The target is LYR motif-containing protein 2, from Noctuoidea.

Target sequence: MSTKLPKKTLHLKQFLLRQEVLKLYRDIFRTLRHVKDEANKAEMADWARIDFKNNMHETDEATIKNMLHYGKKSLKDLQQLTGYTKKS

Starting nanobody, numbered sequentially along the chain: QVQLQESGGGLVQAGGSLRLSCTTSGFTSSLYPMSWFRQAPGEEREFVGAILWFFSSTYYADSVKGRFTISRDNAKNTFYLQMNSLKTEDTAVYYCAAGPLRSIYSGNSAYWGQGTQVTVSS

The two are predicted to dock like this:
Amino acid sequence: MSTKLPKKTLHLKQFLLRQEVLKLYRDIFRTLRHVKDEANKAEMADWARIDFKNNMHETDEATIKNMLHYGKKSLKDLQQLTGYTKKS
Amino acid sequence: QVQLQESGGGLVQAGGSLRLSCTTSGFTSSLYPMSWFRQAPGEEREFVGAILWFFSSTYYADSVKGRFTISRDNAKNTFYLQMNSLKTEDTAVYYCAAGPLRSIYSGNSAYWGQGTQVTVSS
Repeated sequence: MSTKLPKKTLHLKQFLLRQEVLKLYRDIFRTLRHVKDEANKAEMADWARIDFKNNMHETDEATIKNMLHYGKKSLKDLQQLTGYTKKS
Repeated sequence: QVQLQESGGGLVQAGGSLRLSCTTSGFTSSLYPMSWFRQAPGEEREFVGAILWFFSSTYYADSVKGRFTISRDNAKNTFYLQMNSLKTEDTAVYYCAAGPLRSIYSGNSAYWGQGTQVTVSS
């Protein structure tokens, strides 16, 4: 089995949740491209990066699920604001 | 039209608690970082804390960390600042603010409330 896992070993469930967070991060930025106001777009992007960086090492399952809950809600609100939905 | 209104300020003894409210209207507040600032007489406006839009994470100035808590109630379009273990140094006019947040730490937000006075006596 892989010996390349970090010293702080993630359980499989935590790994899968982390992949959901990364997908959500990509989806948020894909949607942000459609914000018309360039200054507002840049600020929203900067704060999303800060929020992600400050939470990227989170390992507590309940905390990660909370992040996904709020992040998916934010994506939905952003999609409504921009009128953009993800393309395949 | 975007509006922000603070309430809940007052006089409190050191060690006490207050809860400030910021009622918002005219924008989708869940997509904007919301913040609290304060200004004491003769001093520059100081960042207190913020709640971000992406994960709704909260961030605080070191001087208030562990004593102040920001929360929101989207059903009421209201943001809160719960202030516990108050010190005389917390005496200030407290403002809520909403984006654009290019310079939230510098106090250069697009929309501001009128402020509410908090006075902490010894």

Every structure and every effect on binding described here is a computational prediction, not a measurement.

The first trial makes F54L in the binder's CDR2 loop and P100L in CDR3, and the expectation is that they strengthen binding. Leu54 keeps the phenylalanine's contacts with target Ile28 and Ala48 and its backbone hydrogen bond to Ser74, but trades Tyr25 and Asp51 for Phe52. Its neighbour Phe55 now reaches target Leu24 and Gly71, although contacts with Asn55 are lost. Leu100 lies against target Glu43, as the proline did. The smaller residue at 54 may let the loop settle better, but the two edits cannot be separated. Both enter the template, the best design so far, on which each new trial builds.

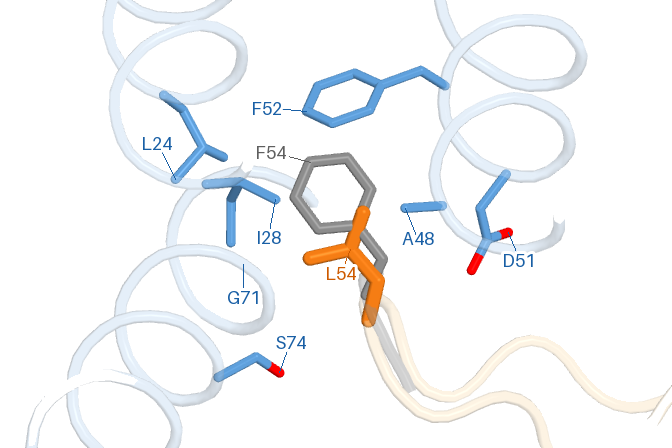
F54L among target Leu24, Ile28, Ala48, Asp51, Phe52, Gly71 and Ser74, with the old side chain gray, the new one orange and target residues blue. Dashes in these pictures mark polar contacts in a single prediction; the text goes by what most predictions agree on, which may be fewer bonds.

The second trial, L52K with Y59H in CDR2, is predicted to reduce affinity compared with the template. Lys52 still leans on target Trp47 and adds a salt bridge to Asp51, but His59 loses the tyrosine's hydrogen bond to target Asn54. The backbone bonds from binder Leu54 and Phe55 to target Ser74 and Asp51 also disappear. The new charge pair apparently cannot repay these losses, and the template stands.

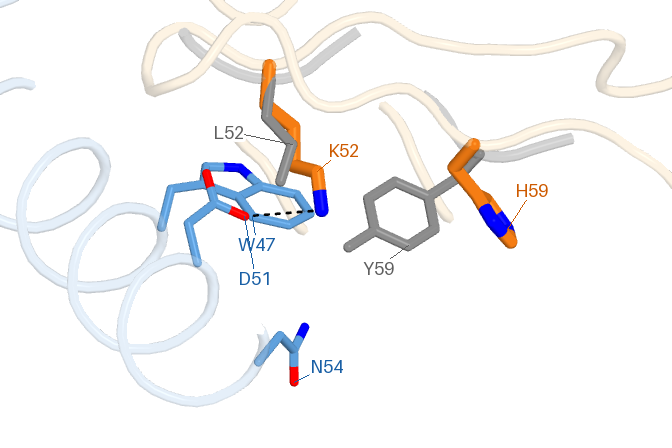
L52K and Y59H beside target Trp47, Asp51 and Asn54.

When S56G in CDR2 and L101S and I104L in CDR3 are applied, contact with the target should strengthen. Position 56 remains marginal to the interface. Ser101 gives up the leucine's packing on target Trp47 and its backbone bond to Glu43, while Leu104 reaches Trp47 where the isoleucine had no lasting contact. Moving the side-chain branch farther from the backbone may help it meet the indole ring. Binder Leu54 also regains target Asp51, and binder Ser57 its hydrogen bond to target Asn55. All three edits are kept.

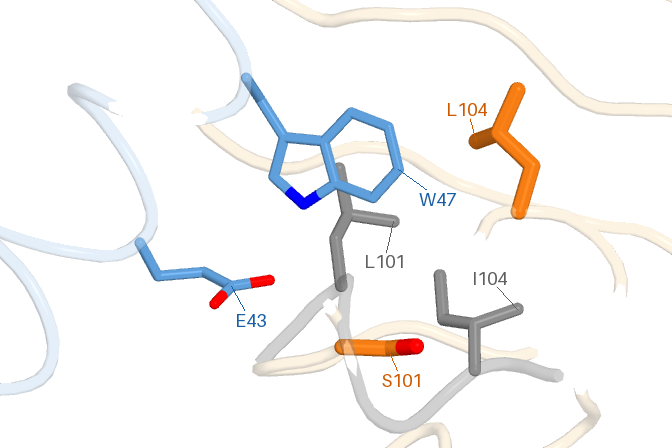
L101S and I104L beside target Glu43 and Trp47.

For the binder carrying T28N and P33I in CDR1, predicted association is disfavored relative to the template. Residue 28 shifts from grazing target Leu81 to grazing Asp77. Ile33 rests on target Trp47 just as the proline did, and binder Leu100 gains target Asn40. These contacts do not explain the decline, and the pair is set aside.

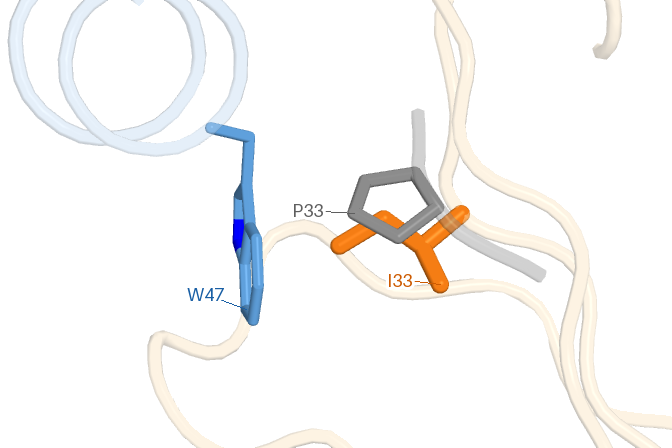
P33I beside target Trp47.

The fifth trial examines Y32E in CDR1 with L54H and F55Y, and the predicted call is greatly reduced binding. In the template, Tyr32 only brushes target Asn40, whereas Leu54 and Phe55 cover a largely nonpolar target patch that includes Ile28, Ala48, Phe52 and Met67. The variant cannot be placed reliably, so its contacts are unknown. Burying more polar groups in that patch is a plausible cost. No edit is kept.

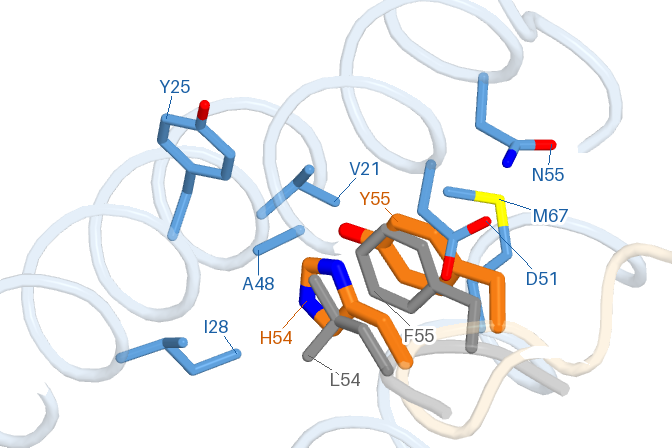
F55Y and L54H among target Val21, Tyr25, Ile28, Ala48, Asp51, Asn55 and Met67.

The expectation for F55N and Y59W, with S103G in CDR3, is that they weaken binding severely. Again no dependable binding arrangement emerges. Asparagine removes the ring that lay against target Asp51, Phe52, Met67 and Gly71, and tryptophan replaces the tyrosine bonded to target Asn54. Binder Ser103 scarcely met target Trp47, so the CDR2 edits seem the likelier cause. The template is unchanged.

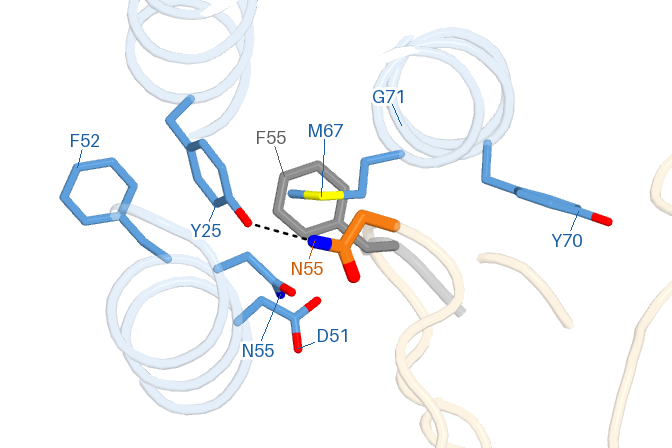
F55N among target Tyr25, Asp51, Phe52, Asn55, Met67, Tyr70 and Gly71.

The combination of L52K, Y59S and L104M, compared with the template, is predicted to reduce affinity. Lys52 again pairs with target Asp51, but Ser59 lets go of target Asn54 and Met104 of target Trp47. Binder Trp53 and Phe55 each lose a hydrogen bond as well. As in the second trial, a salt bridge seems a poor exchange for the surrounding fit, and the edits are dropped.

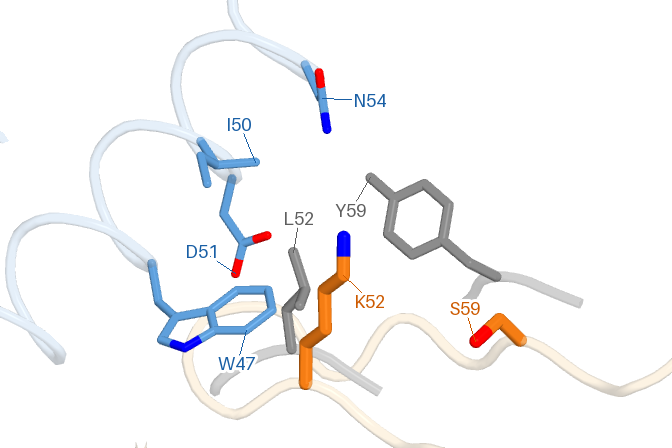
L52K and Y59S beside target Trp47, Ile50, Asp51 and Asn54.

When S30Y in CDR1 is applied with F55E and S101W, contact with the target should weaken sharply. The binder docks differently: Tyr30 lacks the serine's hydrogen bond to target Asp77, Glu55 moves to target Leu81, and Trp101 takes over part of the site that binder Phe55 held, including target Met67 and Gly71. A carboxylate is probably ill suited to that greasy site, especially next to target Asp51. The template stays.

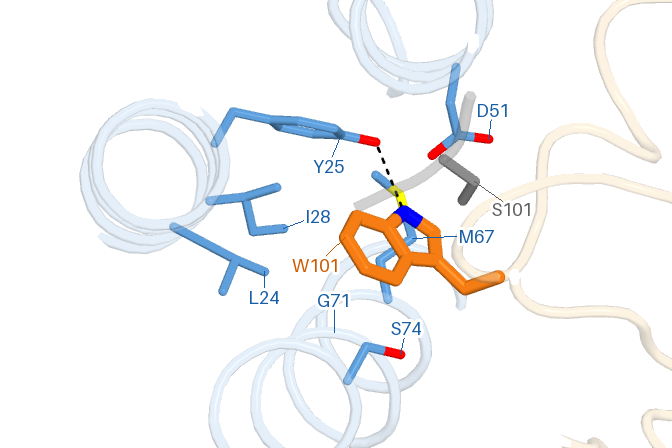
S101W, with the old binder laid onto the new pose, among target Leu24, Tyr25, Ile28, Asp51, Met67, Gly71 and Ser74.

For the binder carrying P33G with the CDR3 edits G99D and L104F, modelled association is less favorable than the template's. Pro33 and Leu104 both pressed on target Trp47, and neither replacement holds a contact. Asp99 loses the glycine's faint touch on target Glu43, perhaps through charge repulsion. Uncovering Trp47 is a likely part of the cost, and none of the three goes forward.

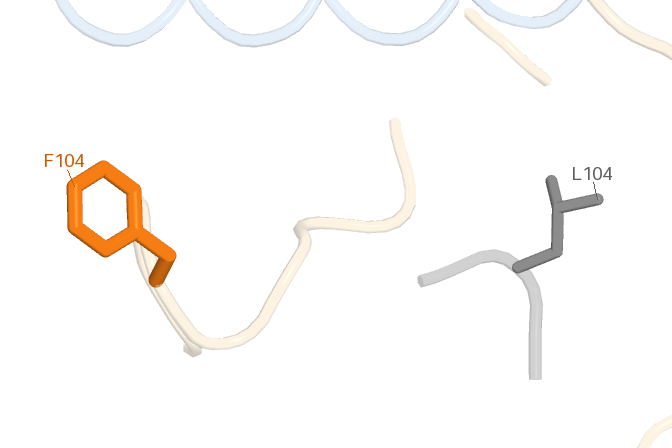
L104F, with the old binder laid onto the new pose and no target residue near enough to draw.

The tenth trial takes up L54S, Y59N and S103W, for which the prediction is much weaker binding. Ser54 forms hydrogen bonds with target Asp51, but abandons Ile28 and the backbone bond to Ser74. Neither Asn59 nor Trp103 engages the target steadily, and binder Leu104 slips off target Trp47. New polar bonds, which must compete with water, appear not to replace the lost nonpolar packing. The edits are discarded.

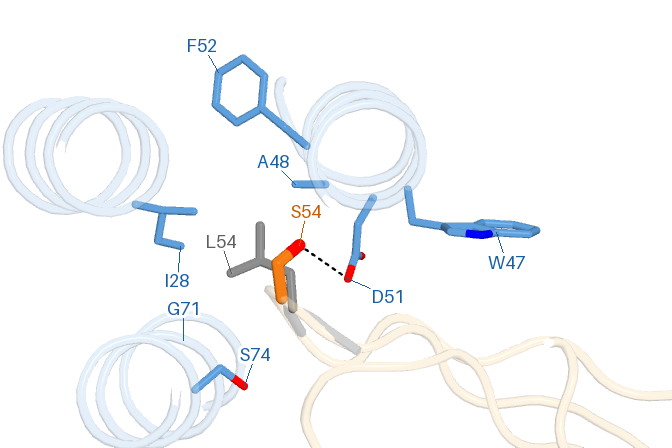
L54S among target Ile28, Trp47, Ala48, Asp51, Phe52, Gly71 and Ser74.

P33I, now paired with S109Y in CDR3, is expected to strengthen binding. Ile33 keeps the proline's contact with target Trp47, and position 109 has no stable target contact before or after. Binder Leu100 spreads onto target Asn40 and Met44, while binder Leu54 loses target Asp51. The wider CDR3 packing may help, though the contacts do not clearly show why P33I fares better here than beside T28N. Both edits join the template.

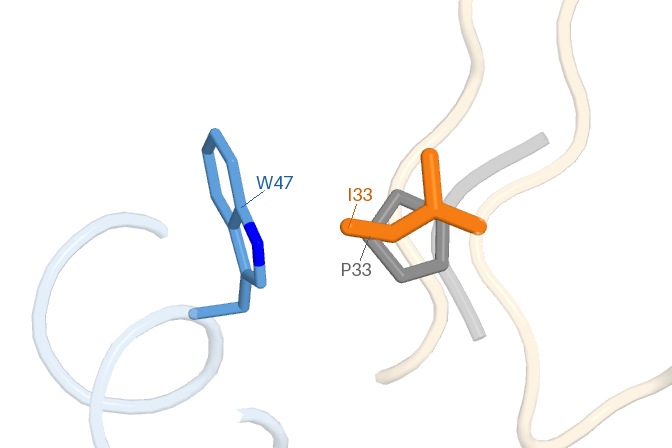
P33I next to target Trp47.

The set T28N, L52G and S103E, compared with this new template, is predicted to enhance affinity. Asn28 only skims target Asp77, and Glu103 makes no lasting contact. Gly52 gives up the leucine's packing on target Trp47 and Asp51, but binder Trp53 and Tyr59 now close on Trp47, and binder Arg102 reaches target Ile50. Removing a side chain may make room for these neighbours, even though Trp53 loses target Ile28 and its hydrogen bond to the Met44 backbone. All three edits are carried forward.

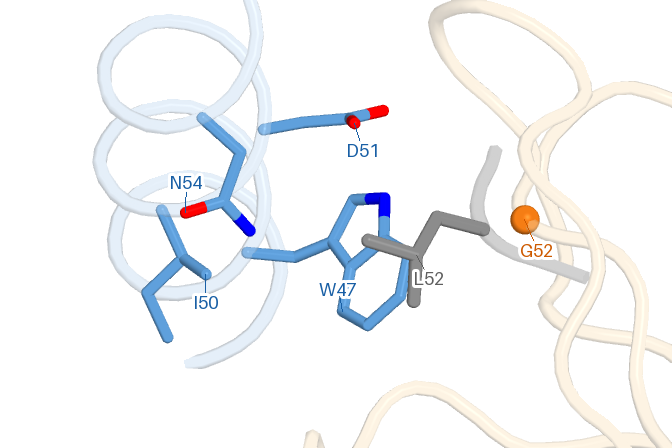
L52G beside target Trp47, Ile50, Asp51 and Asn54.

When S30K, W53V and L100R are applied, contact with the target should weaken greatly. The variant yields no trustworthy complex, so only the old contacts offer guidance. Ser30 bonded to target Asp77, Trp53 spanned target Met44, Trp47 and Ser74, and Leu100 covered target Asn40, Glu43 and Met44. Valine is probably too small for that span, and the two long, charged side chains may fit poorly. The template is retained.

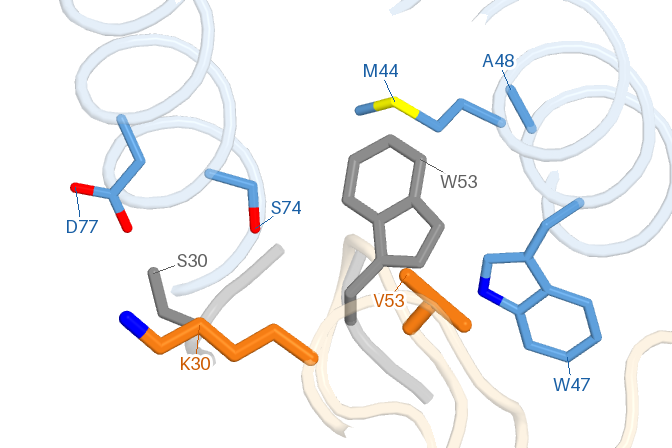
W53V and S30K among target Met44, Trp47, Ala48, Ser74 and Asp77.

For the binder carrying G52Y, L54W and Y59P, computed association is strongly disfavored relative to the template. Tyr52 meets target Asp51, and Trp54 reaches well beyond the leucine, to target Leu32, Met44 and Leu78. However, the binder shifts: Pro59 leaves target Trp47, and binder Ser30 and Leu31 lose their hold on target Asp77. Added bulk seems to enrich one site at the expense of others, and the edits are not adopted.

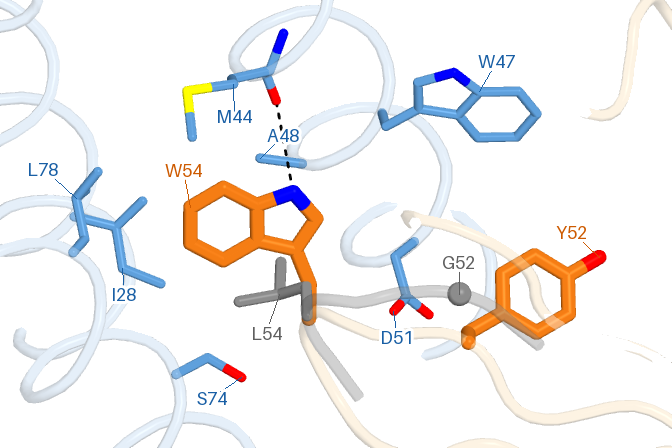
L54W and G52Y among target Ile28, Met44, Trp47, Ala48, Asp51, Ser74 and Leu78.

The fifteenth trial turns to W53M and L100Q, and the predicted call is a large loss of binding. Met53 retains target Met44 and Trp47 but loses both packing and a backbone bond at Ser74. Gln100 merely grazes the surface that the leucine covered, and binder Leu54 and Phe55 both part from target Phe52. A flexible chain appears unable to stand in for the broad indole, though the glutamine may share the blame. Neither edit is kept.

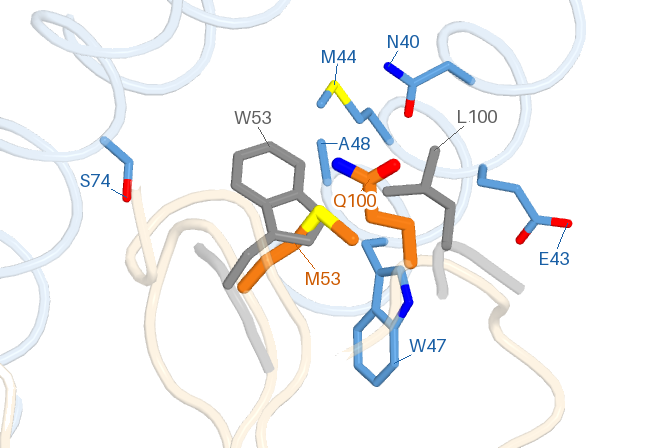
W53M and L100Q among target Asn40, Glu43, Met44, Trp47, Ala48 and Ser74.

The expectation for L100K and S101L is that they weaken binding markedly. Lys100 loses target Met44 and only brushes Asn40 and Glu43, forming no salt bridge despite the nearby acid. Leu101 picks up target Asn40, but binder Arg102 leaves target Ile50 and binder Leu54 leaves target Phe52. This stretch of helix seems to reward close packing more than complementary charge. The template holds.

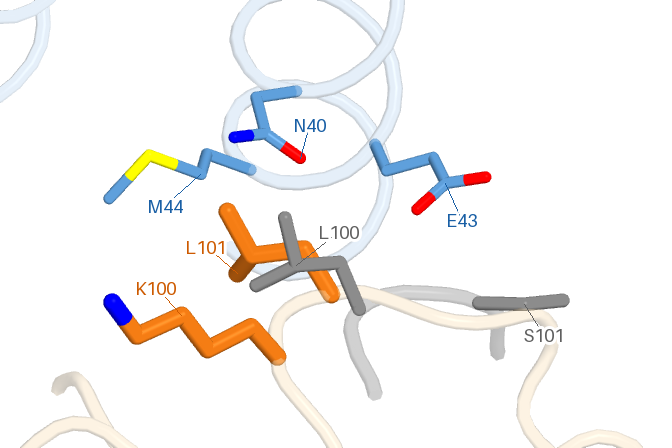
L100K and S101L beside target Asn40, Glu43 and Met44.

The trio L54F, L100K and S101L, compared with the template, is predicted to reduce affinity greatly. Lys100 has no steady contact, and Leu101 lies on target Trp47. Phe54 recovers target Tyr25, while binder Phe55 loses target Leu24 and Gly71, reversing its gains in the first trial. The two CDR3 edits already fare badly without L54F, so the phenylalanine offers no rescue, and all three are dropped.

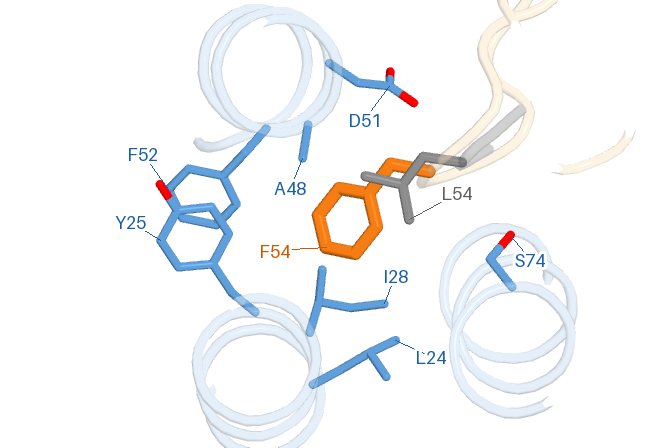
L54F among target Leu24, Tyr25, Ile28, Ala48, Asp51, Phe52 and Ser74.

For the binder carrying W53M and L100N, predicted association is far less favorable than the template's. Met53 again loses target Ser74, and Asn100 exchanges the leucine's packing for a hydrogen bond to target Asn40. Binder Asn28 gains a bond to target Asp77, but binder Leu54 and Phe55 once more leave target Phe52. Here too, added hydrogen bonds seem not to offset lost packing, and the edits are set aside.

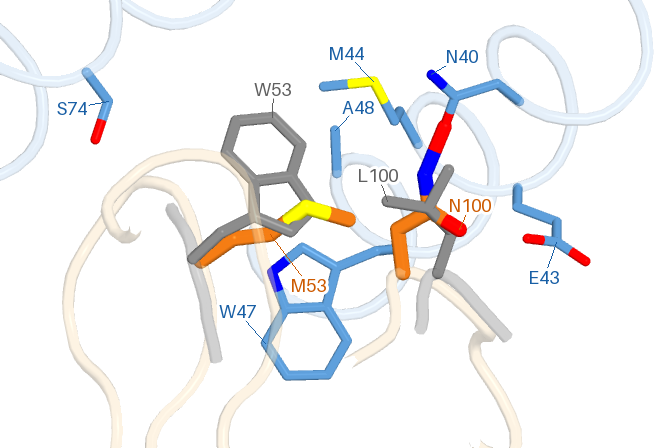
W53M and L100N among target Asn40, Glu43, Met44, Trp47, Ala48 and Ser74.

The best design overall is the template from the twelfth trial, carrying T28N, P33I, L52G, F54L, S56G, P100L, L101S, S103E, I104L and S109Y. It is predicted to bind far better than the starting nanobody, and its interface is modelled with confidence.

Final sequence: QVQLQESGGGLVQAGGSLRLSCTTSGFNSSLYIMSWFRQAPGEEREFVGAIGWLFGSTYYADSVKGRFTISRDNAKNTFYLQMNSLKTEDTAVYYCAAGLSRELYSGNYAYWGQGTQVTVSS

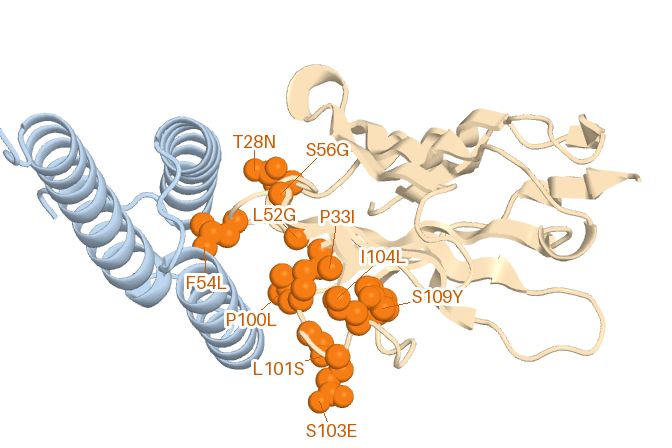
The whole final complex, with the target pale blue, the binder pale orange and side chains that differ from the start as orange spheres.

The predictions favor a binder that lays well-fitted nonpolar side chains across this target's helices, although edits always come in groups and each positional preference is therefore an inference. CDR2 carries the centre. It favors a broad aromatic, Trp53, against target Met44, Trp47 and Ser74; a medium aliphatic, Leu54, against target Ile28, Ala48 and Phe52; and a nonpolar ring, Phe55, against target Leu24, Phe52, Met67 and Gly71. Backbone hydrogen bonds fasten this segment to target Ser74 and Asp51.

Target Trp47 is a second focus, surrounded by binder Ile33, Trp53, Tyr59, Arg102 and Leu104, with glycine at binder position 52 perhaps leaving them room. Binder position 100 favors leucine over target Asn40, Glu43 and Met44. At the edges, binder Ser30 and Leu31 hold the helix around target Asp77, binder Ser57 bonds to target Asp51, and binder Arg102 pairs with target Asp46.

The predictions argue against polar or charged replacements at binder positions 54, 55 and 100, shrinking Trp53, replacing Tyr59, and crowding positions 52 and 54 with large rings. They also disfavor gaining a salt bridge or hydrogen bond at the price of the packing and backbone bonds around it.